# Reading a Protein Interface: A Minibinder on a KaiB Domain-Containing Protein

The most distinctive residue of this site is an isoleucine, held out on a loop where a partner can cover it. The target is a KaiB domain-containing protein from Rhodospirillales, and the binder is a minibinder of 75 residues.

Target sequence: MLGRGRHRSLSPYGHIKLALFVDGGLLSTFVLKQVDDLKEEFDIQDDQLTTYNVRDDIEVAMEYNIIACPTLVRLDVRPPRFLIGELRNRAMVLAFLNINAADGKQG

Starting binder: SLIEEIYRLALRLYELEEAGRIEEAKEVFREIRRLLKELAETPTPNGGYYLNAIDEDSYPDYARFPADYLRRLRQ

Modelled complex:
Amino acid sequence: MLGRGRHRSLSPYGHIKLALFVDGGLLSTFVLKQVDDLKEEFDIQDDQLTTYNVRDDIEVAMEYNIIACPTLVRLDVRPPRFLIGELRNRAMVLAFLNINAADGKQG
Amino acid sequence: SLIEEIYRLALRLYELEEAGRIEEAKEVFREIRRLLKELAETPTPNGGYYLNAIDEDSYPDYARFPADYLRRLRQ
């Protein structure tokens, strides 16, 4: 029975590319769990999100001018958008995920 | 710029915490939070925005700025 199979192109968020910048502290542990929950809820695939530790990936963090951890970055929009802090505010997380999608889906 | 001022304050925050001057560190955190809120309302040169999920009670539970990273940006 084939029954299921989710293609990234069928998800409303299949176009999203994310970078998560963490620093290895306790709050980064909370955000990693929150991101796992977010990926499951919105069907975000593993290849849509890359996690960087600023201690190990300093040059990438400098390229994006990361000023605090944790920071989640939308790389699929120009210019990039940055969400600083934990992912506890659901309304803000939804707004972040729907940047340009809300504008483009006007209907 | 706002980002440069945030970097300077973040380094001062770490120095105060290392010296045990926690009440002064709290004042510096409040200024950083104010600047992050201002940054969220100001377009970057490329039109991007920061979104800020930090509230007034986030210190010390909010993610700390990585001091070694900030020192490298200043160099």

That isoleucine is I67 of the target. In the starting model, the binder's I6, Y7 and F65 all rest against it. To one side lies a target strand, R81 to I84, which the binder's own strand, around Y49 to L51, pairs with through backbone hydrogen bonds. Beyond it, M92 and F96 offer a greasy helix face. To the other side is the helix carrying I58, A61 and M62, which the binder's last helix covers.

Structures and outcomes alike are computed here; nothing has been measured. Each step is compared with the parent, the best design at that point.

## 1. G48->V

G48 opens the binder's strand. With no side chain, it only grazes the target's P79, P80 and R81. The replacement is valine.

Predicted affinity annotation (G48->V): improvement over the parent. The valine is carried forward.

V48 now forms backbone hydrogen bonds with P80 and F82, and its side chain lies on R81. Nearby, the binder's N46 gains a hydrogen bond to N65. A likely reason is that valine, which favors strands, steadies the pairing while adding a little nonpolar surface.

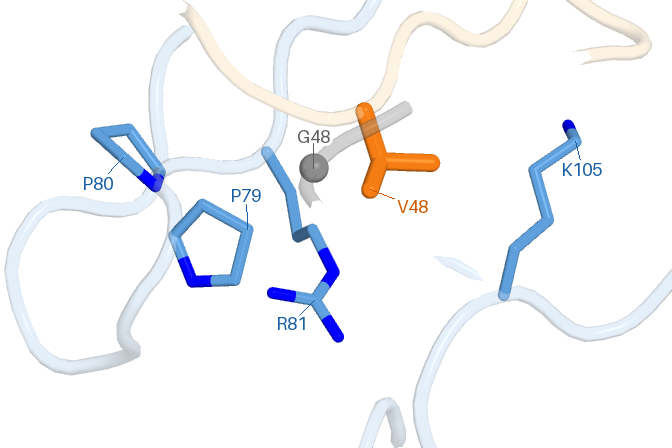
The G48->V replacement, with the old residue in gray, the new side chain in orange and the target's P79, P80, R81 and K105 in blue. Only one of the repeated predictions is pictured each time, with dashes for its possible hydrogen bonds; a bond that most other predictions lack is treated as absent in the text.

## 2. L51->Y

L51, also on the binder's strand, rests its side chain on the target's I84. The replacement is tyrosine, larger and aromatic.

In the model, L51->Y renders the binder about as sticky toward the target as before. The parent keeps L51.

Y51 still covers I84, and neighboring Y49 now reaches it too. Against that, V48 loses its contact with R81. Perhaps I84 asks only for nonpolar cover, which both side chains supply.

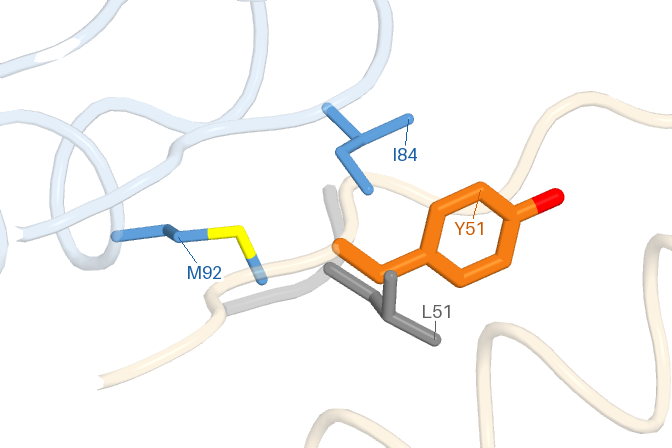
The L51->Y replacement beside the target's I84 and M92.

## 3. N52->E

N52 sits just past the strand, where the binder turns into a loop. Its backbone bonds with I84, its side chain hydrogen-bonds to the backbone of E86 and N89, and it also touches L83 and M92. The replacement is glutamate, longer and negatively charged.

The predicted binding call for N52->E against the target is a gain. E52 joins V48 in the parent.

The backbone bond to I84 stays, while the side chain now hydrogen-bonds to the backbone of E86, L87, R88 and N89. The longer, charged side chain probably suits this stretch of exposed backbone, even with the acidic E86 close by.

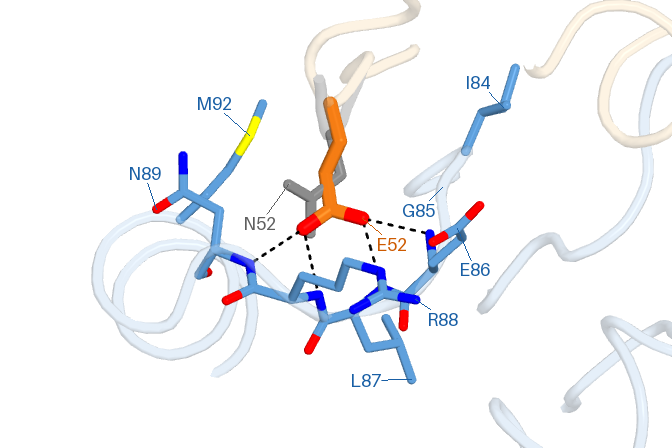
The N52->E replacement with the target's I84, G85, E86, L87, R88, N89 and M92.

## 4. Y50->F

Y50 is in the middle of the binder's strand. Its backbone bonds with F82 and I84, and its ring lies among R81, L83, M92 and F96. The replacement, phenylalanine, removes only the hydroxyl.

Predicted affinity annotation (Y50->F): no real departure from the parent, which stays as it is.

F50 keeps every one of those contacts and adds A95. The hydroxyl made no hydrogen bond to the target in the model, so its loss plausibly costs little.

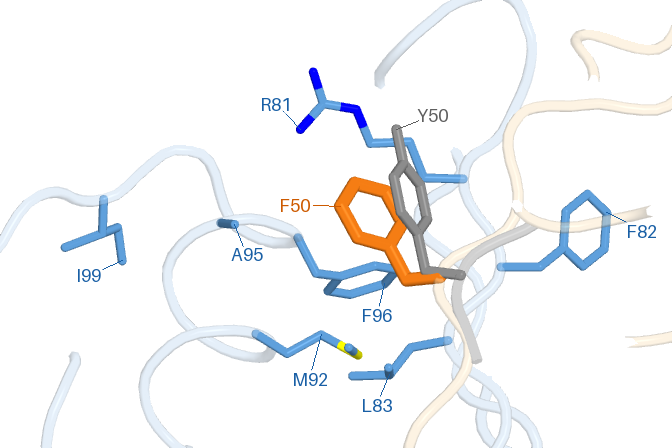
The Y50->F replacement with the target's R81, F82, L83, M92, A95, F96 and I99.

## 5. Y50->M

The same tyrosine, with the same contacts, is now exchanged for methionine, which is flexible and nonpolar but not aromatic.

Y50->M is predicted to leave the binder roughly as sticky toward the target as it was. Y50 remains in the parent.

M50 keeps both backbone bonds and still touches L83, M92 and F96, with A95 added and R81 given up. The pocket seems to accept different large nonpolar side chains.

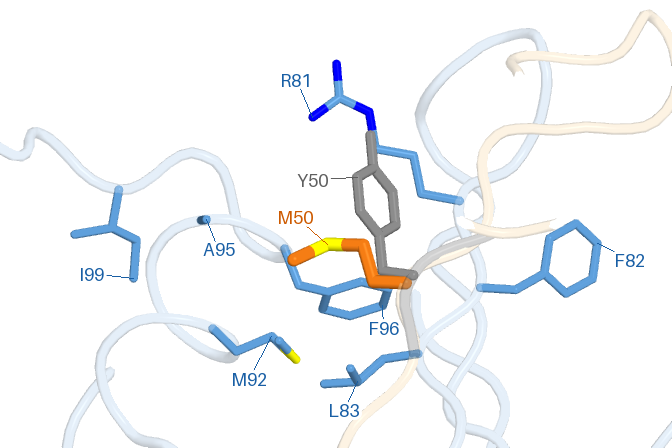
The Y50->M replacement with the target's R81, F82, L83, M92, A95, F96 and I99.

## 6. I6->V, L39->E, Y62->D and P66->V

Four replacements arrive together. I6, on the first helix, covers I67; L39, on the second, just grazes it. In the loop before the last helix, Y62 lies on I84 and P66 on R55.

The binding call for this set is a large predicted loss, and the parent is unchanged.

The model no longer settles on a placement it can trust, so there are no new contacts to read. Two of the changes put acids where nonpolar side chains had been, a likely handicap on a greasy surface, but the blame cannot be divided among the four.

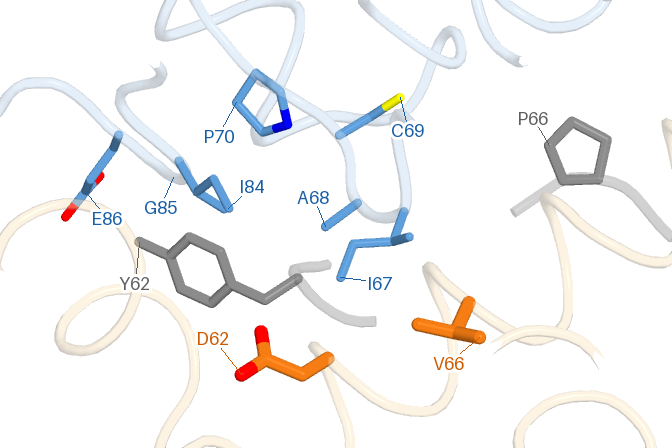
The Y62->D and P66->V replacements with the target's I67, A68, C69, P70, I84, G85 and E86.

## 7. Y7->N and A67->P

Y7, on the first helix, rests on I67 and hydrogen-bonds through its side chain to the backbone of I66. A67, at the start of the last helix, has no lasting contact with the target. They become asparagine and proline.

Predicted affinity annotation (Y7->N with A67->P): essentially no departure from the parent, which keeps Y7 and A67.

N7 only skims I67, and P67 touches nothing steadily. The lost contacts would suggest a cost, yet none is predicted. Either Y7 contributes little here or the proline makes up for it.

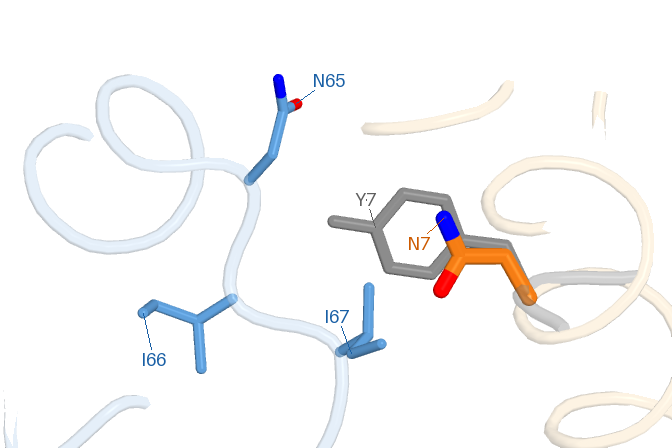
The Y7->N replacement with the target's N65, I66 and I67.

## 8. Y50->F, A53->G, R64->F and A67->P

Y50 fills the pocket described above. A53 and A67 have no steady contact with the target, and R64, in the loop before the last helix, only brushes D23. All four are replaced at once.

Together they render the binder stickier toward the target, by prediction. All four are carried forward.

F50 again keeps its neighbors and gains A95. F64 now lies on A68, and the adjacent A63 forms a backbone hydrogen bond with C69. Y69, in exchange, loses its hydrogen bond to the backbone of I66. New nonpolar cover from F64 may help, but the set does not isolate it. Y50->F alone made no real difference in an earlier parent.

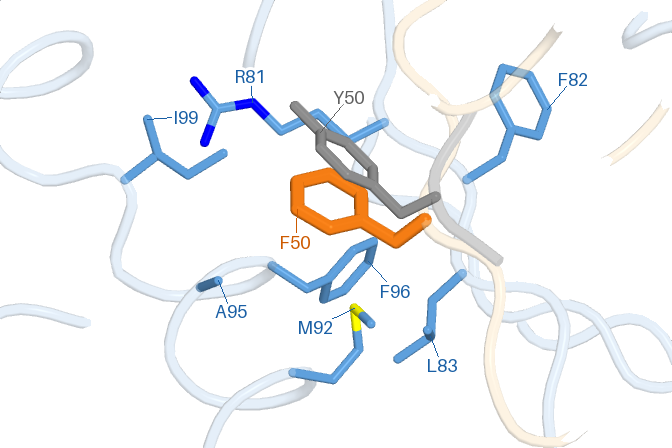
The Y50->F replacement with the target's R81, F82, L83, M92, A95, F96 and I99.

## 9. L36->E and P67->L

L36, on the second helix, covers I67. P67 still has no steady contact. They become glutamate and leucine.

The predicted binding call for this pair against the target is a loss. The parent keeps L36 and P67.

E36 still lies against I67, L67 finds no partner, and Y49 loses a contact with I67. A charged side chain is a poor match for an isoleucine, which may explain the decline, though the change at 67 could share in it.

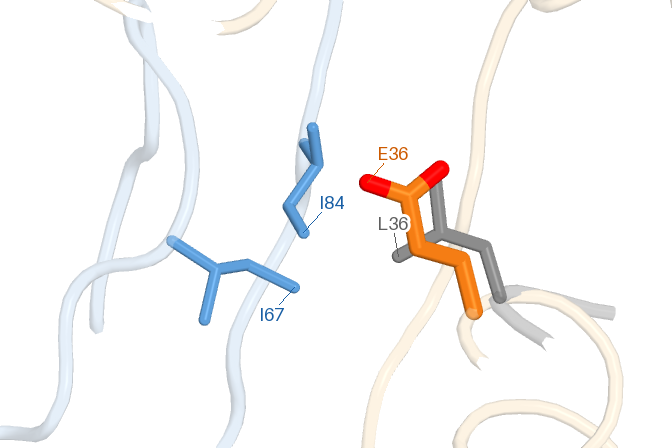
The L36->E replacement with the target's I67 and I84.

## 10. S58->D and L70->Y

S58 lies in a binder loop away from the target. L70, on the last helix, rests on I58. They become aspartate and tyrosine.

Predicted affinity annotation (S58->D with L70->Y): improvement over the parent. Both are carried forward.

D58 still touches nothing. Y70 keeps I58 and adds V54 and R55, while F65 shifts from C69 toward I58 and A61. The larger aromatic side chain probably covers more of this patch, although the pair alone cannot rule out a share for D58.

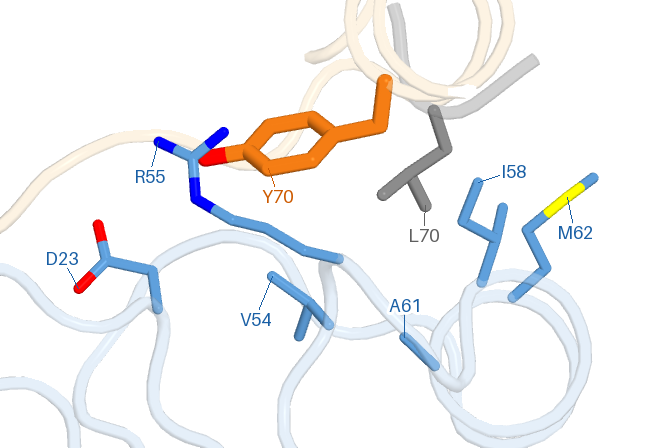
The L70->Y replacement with the target's D23, V54, R55, I58, A61 and M62.

## 11. V48->K

V48 now meets the target through its backbone bonds with P80 and F82. The replacement is lysine, long and positively charged.

V48->K is predicted to make the binder neither clearly more nor clearly less sticky toward the target. The valine stays.

K48 keeps both backbone bonds, and its side chain finds no new partner. The pairing of the strands probably matters more here than which of these two side chains points away from it.

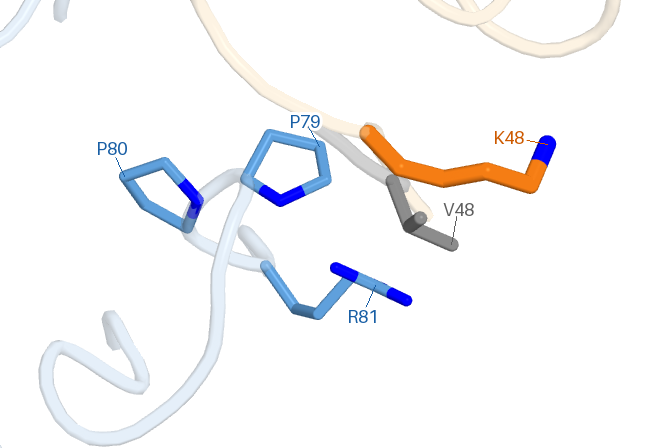
The V48->K replacement with the target's P79, P80 and R81.

## 12. F50->Y, E52->F, A63->Y and Y70->V

F50 fills the pocket by M92 and F96. E52 bonds through its backbone with I84 and touches G85, E86 and M92. A63 bonds through its backbone with C69, and Y70 covers V54, R55 and I58. All four change together.

The binding call for the set is a large loss, as predicted, and the parent stands.

Y50 loses only A95. F52 gains R88 and N89 but drops G85, and Y63 reaches D23. V70 keeps just I58, and contacts from I3, Y7 and L36 on the first two helices disappear. The smaller side chain at 70 and the missing charge at 52 are plausible causes, but the set does not separate them.

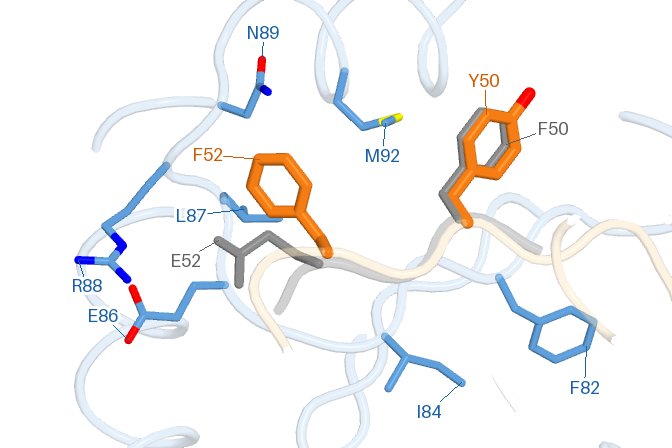
The F50->Y and E52->F replacements with the target's F82, I84, E86, L87, R88, N89 and M92.

## 13. Y49->R, F50->A, E52->R and P67->A

Y49 lies on F82. F50 and E52 hold the places just described, and P67 now touches M62. Arginine, alanine, arginine and alanine take over.

Predicted affinity annotation (the four together): a steep decline from the parent, which is kept.

No dependable placement emerges, so the new contacts cannot be read. The set empties the pocket at 50 and brings two positive charges to a strand that faces R81, either of which could hurt.

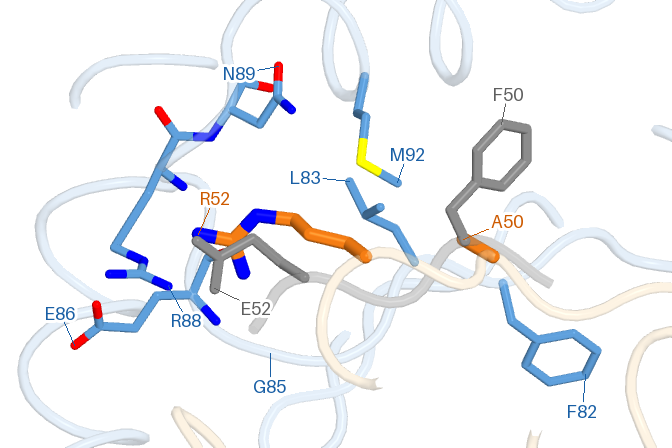
The F50->A and E52->R replacements with the target's F82, L83, G85, E86, R88, N89 and M92.

## 14. Y70->S

Y70 changes alone this time, from a large aromatic side chain over V54, R55 and I58 to a small polar serine.

Y70->S renders the binder far less sticky toward the target, by prediction. Y70 stays.

S70 touches only I58. F65 slides off I58 and A61 to A68 and C69, and Y7 loses I66. With nothing else altered, the loss belongs to this position, and serine is probably too small and too polar to cover the patch.

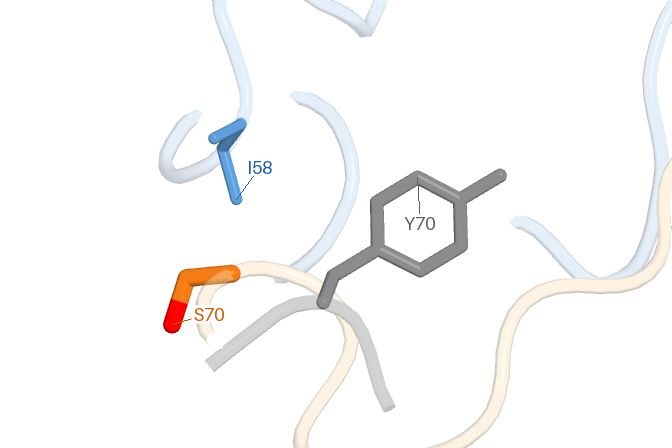
The Y70->S replacement at the target's I58, with the old binder laid onto the new pose.

## 15. V48->S, Y62->K, P67->H and Y70->L

V48 pairs with P80 and F82, Y62 lies on A68 and I84, P67 touches M62, and Y70 covers its usual patch. Serine, lysine, histidine and leucine replace them.

The predicted binding call for this set is a loss. None of it is kept.

The whole pose shifts. S48 keeps its backbone bonds and adds a hydrogen bond to Q106, and K62 forms a salt bridge with E86 and touches L27. H67 loses M62, and L70 moves to I67, off the V54, R55 and I58 patch. The new polar contacts apparently do not repay the lost aromatic cover, though no single change can be blamed.

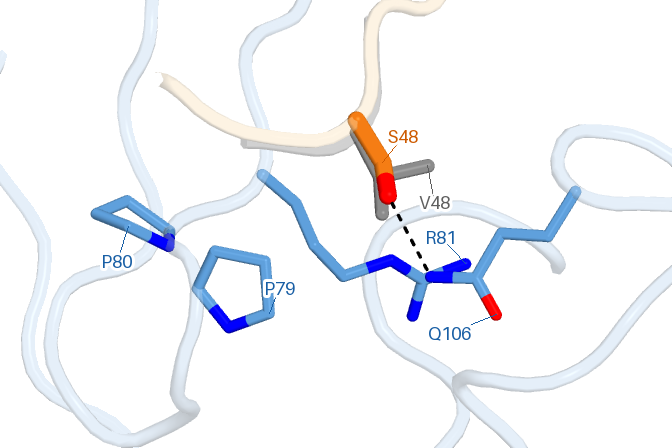
The V48->S replacement with the target's P79, P80, R81 and Q106.

## 16. E52->Q

E52 bonds through its backbone with I84 and touches G85, E86 and M92. Glutamine has nearly the same size and shape but no charge.

Predicted affinity annotation (E52->Q): decline from the parent. E52 is retained.

Q52 keeps the bond to I84 and even gains side-chain hydrogen bonds to the backbone of E86 and N89, so its own contacts do not explain the loss. Farther off, R74 loses its salt bridge with E59. The missing negative charge is the likeliest cause.

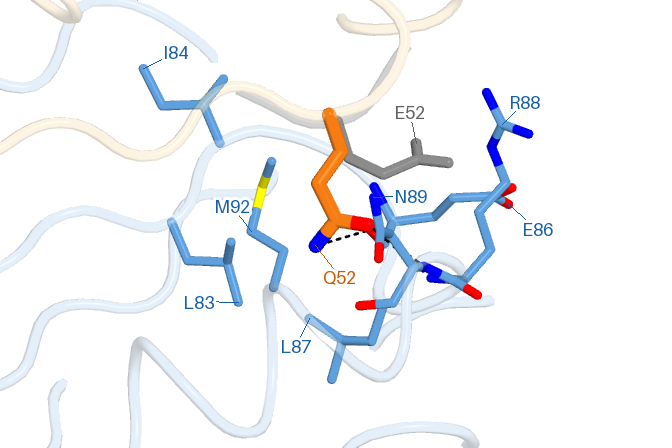
The E52->Q replacement with the target's L83, I84, E86, L87, R88, N89 and M92.

## The resulting design

The overall best is the parent from step 10, which carries V48, F50, E52, G53, D58, F64, P67 and Y70. It is predicted to bind far better than the starting design.

Final binder: SLIEEIYRLALRLYELEEAGRIEEAKEVFREIRRLLKELAETPTPNGVYFLEGIDEDDYPDYAFFPPDYYRRLRQ

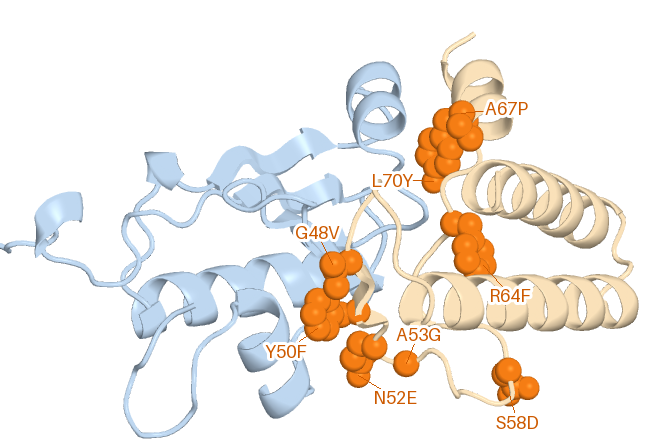
The whole final complex, with the target in pale blue, the binder in pale orange and the side chains that differ from the start as orange spheres.

## What this target wants from a binder

The predictions favor a binder strand that pairs with R81 to I84. At 48, valine beats glycine and lysine does as well as valine, so the backbone bonds seem to count for most. At 50, they favor a large nonpolar side chain among L83, M92 and F96: tyrosine, phenylalanine and methionine score alike, while alanine appears only in a set that fails.

At 52, they favor glutamate. Asparagine and glutamine both do worse in single changes, and phenylalanine and arginine appear only in losing sets. A negative charge seems to help here despite E86, and a longer list of contacts is no substitute for it.

At 70, a tyrosine over V54, R55 and I58 is the clearest demand on the last helix. Serine alone is costly, and valine and leucine occur only in losing sets. Around I67 and A68, nonpolar cover from I6, L36 and Y62 looks worth keeping, and acids there are best avoided, though those changes were never tested alone. Y7 seems more open to change.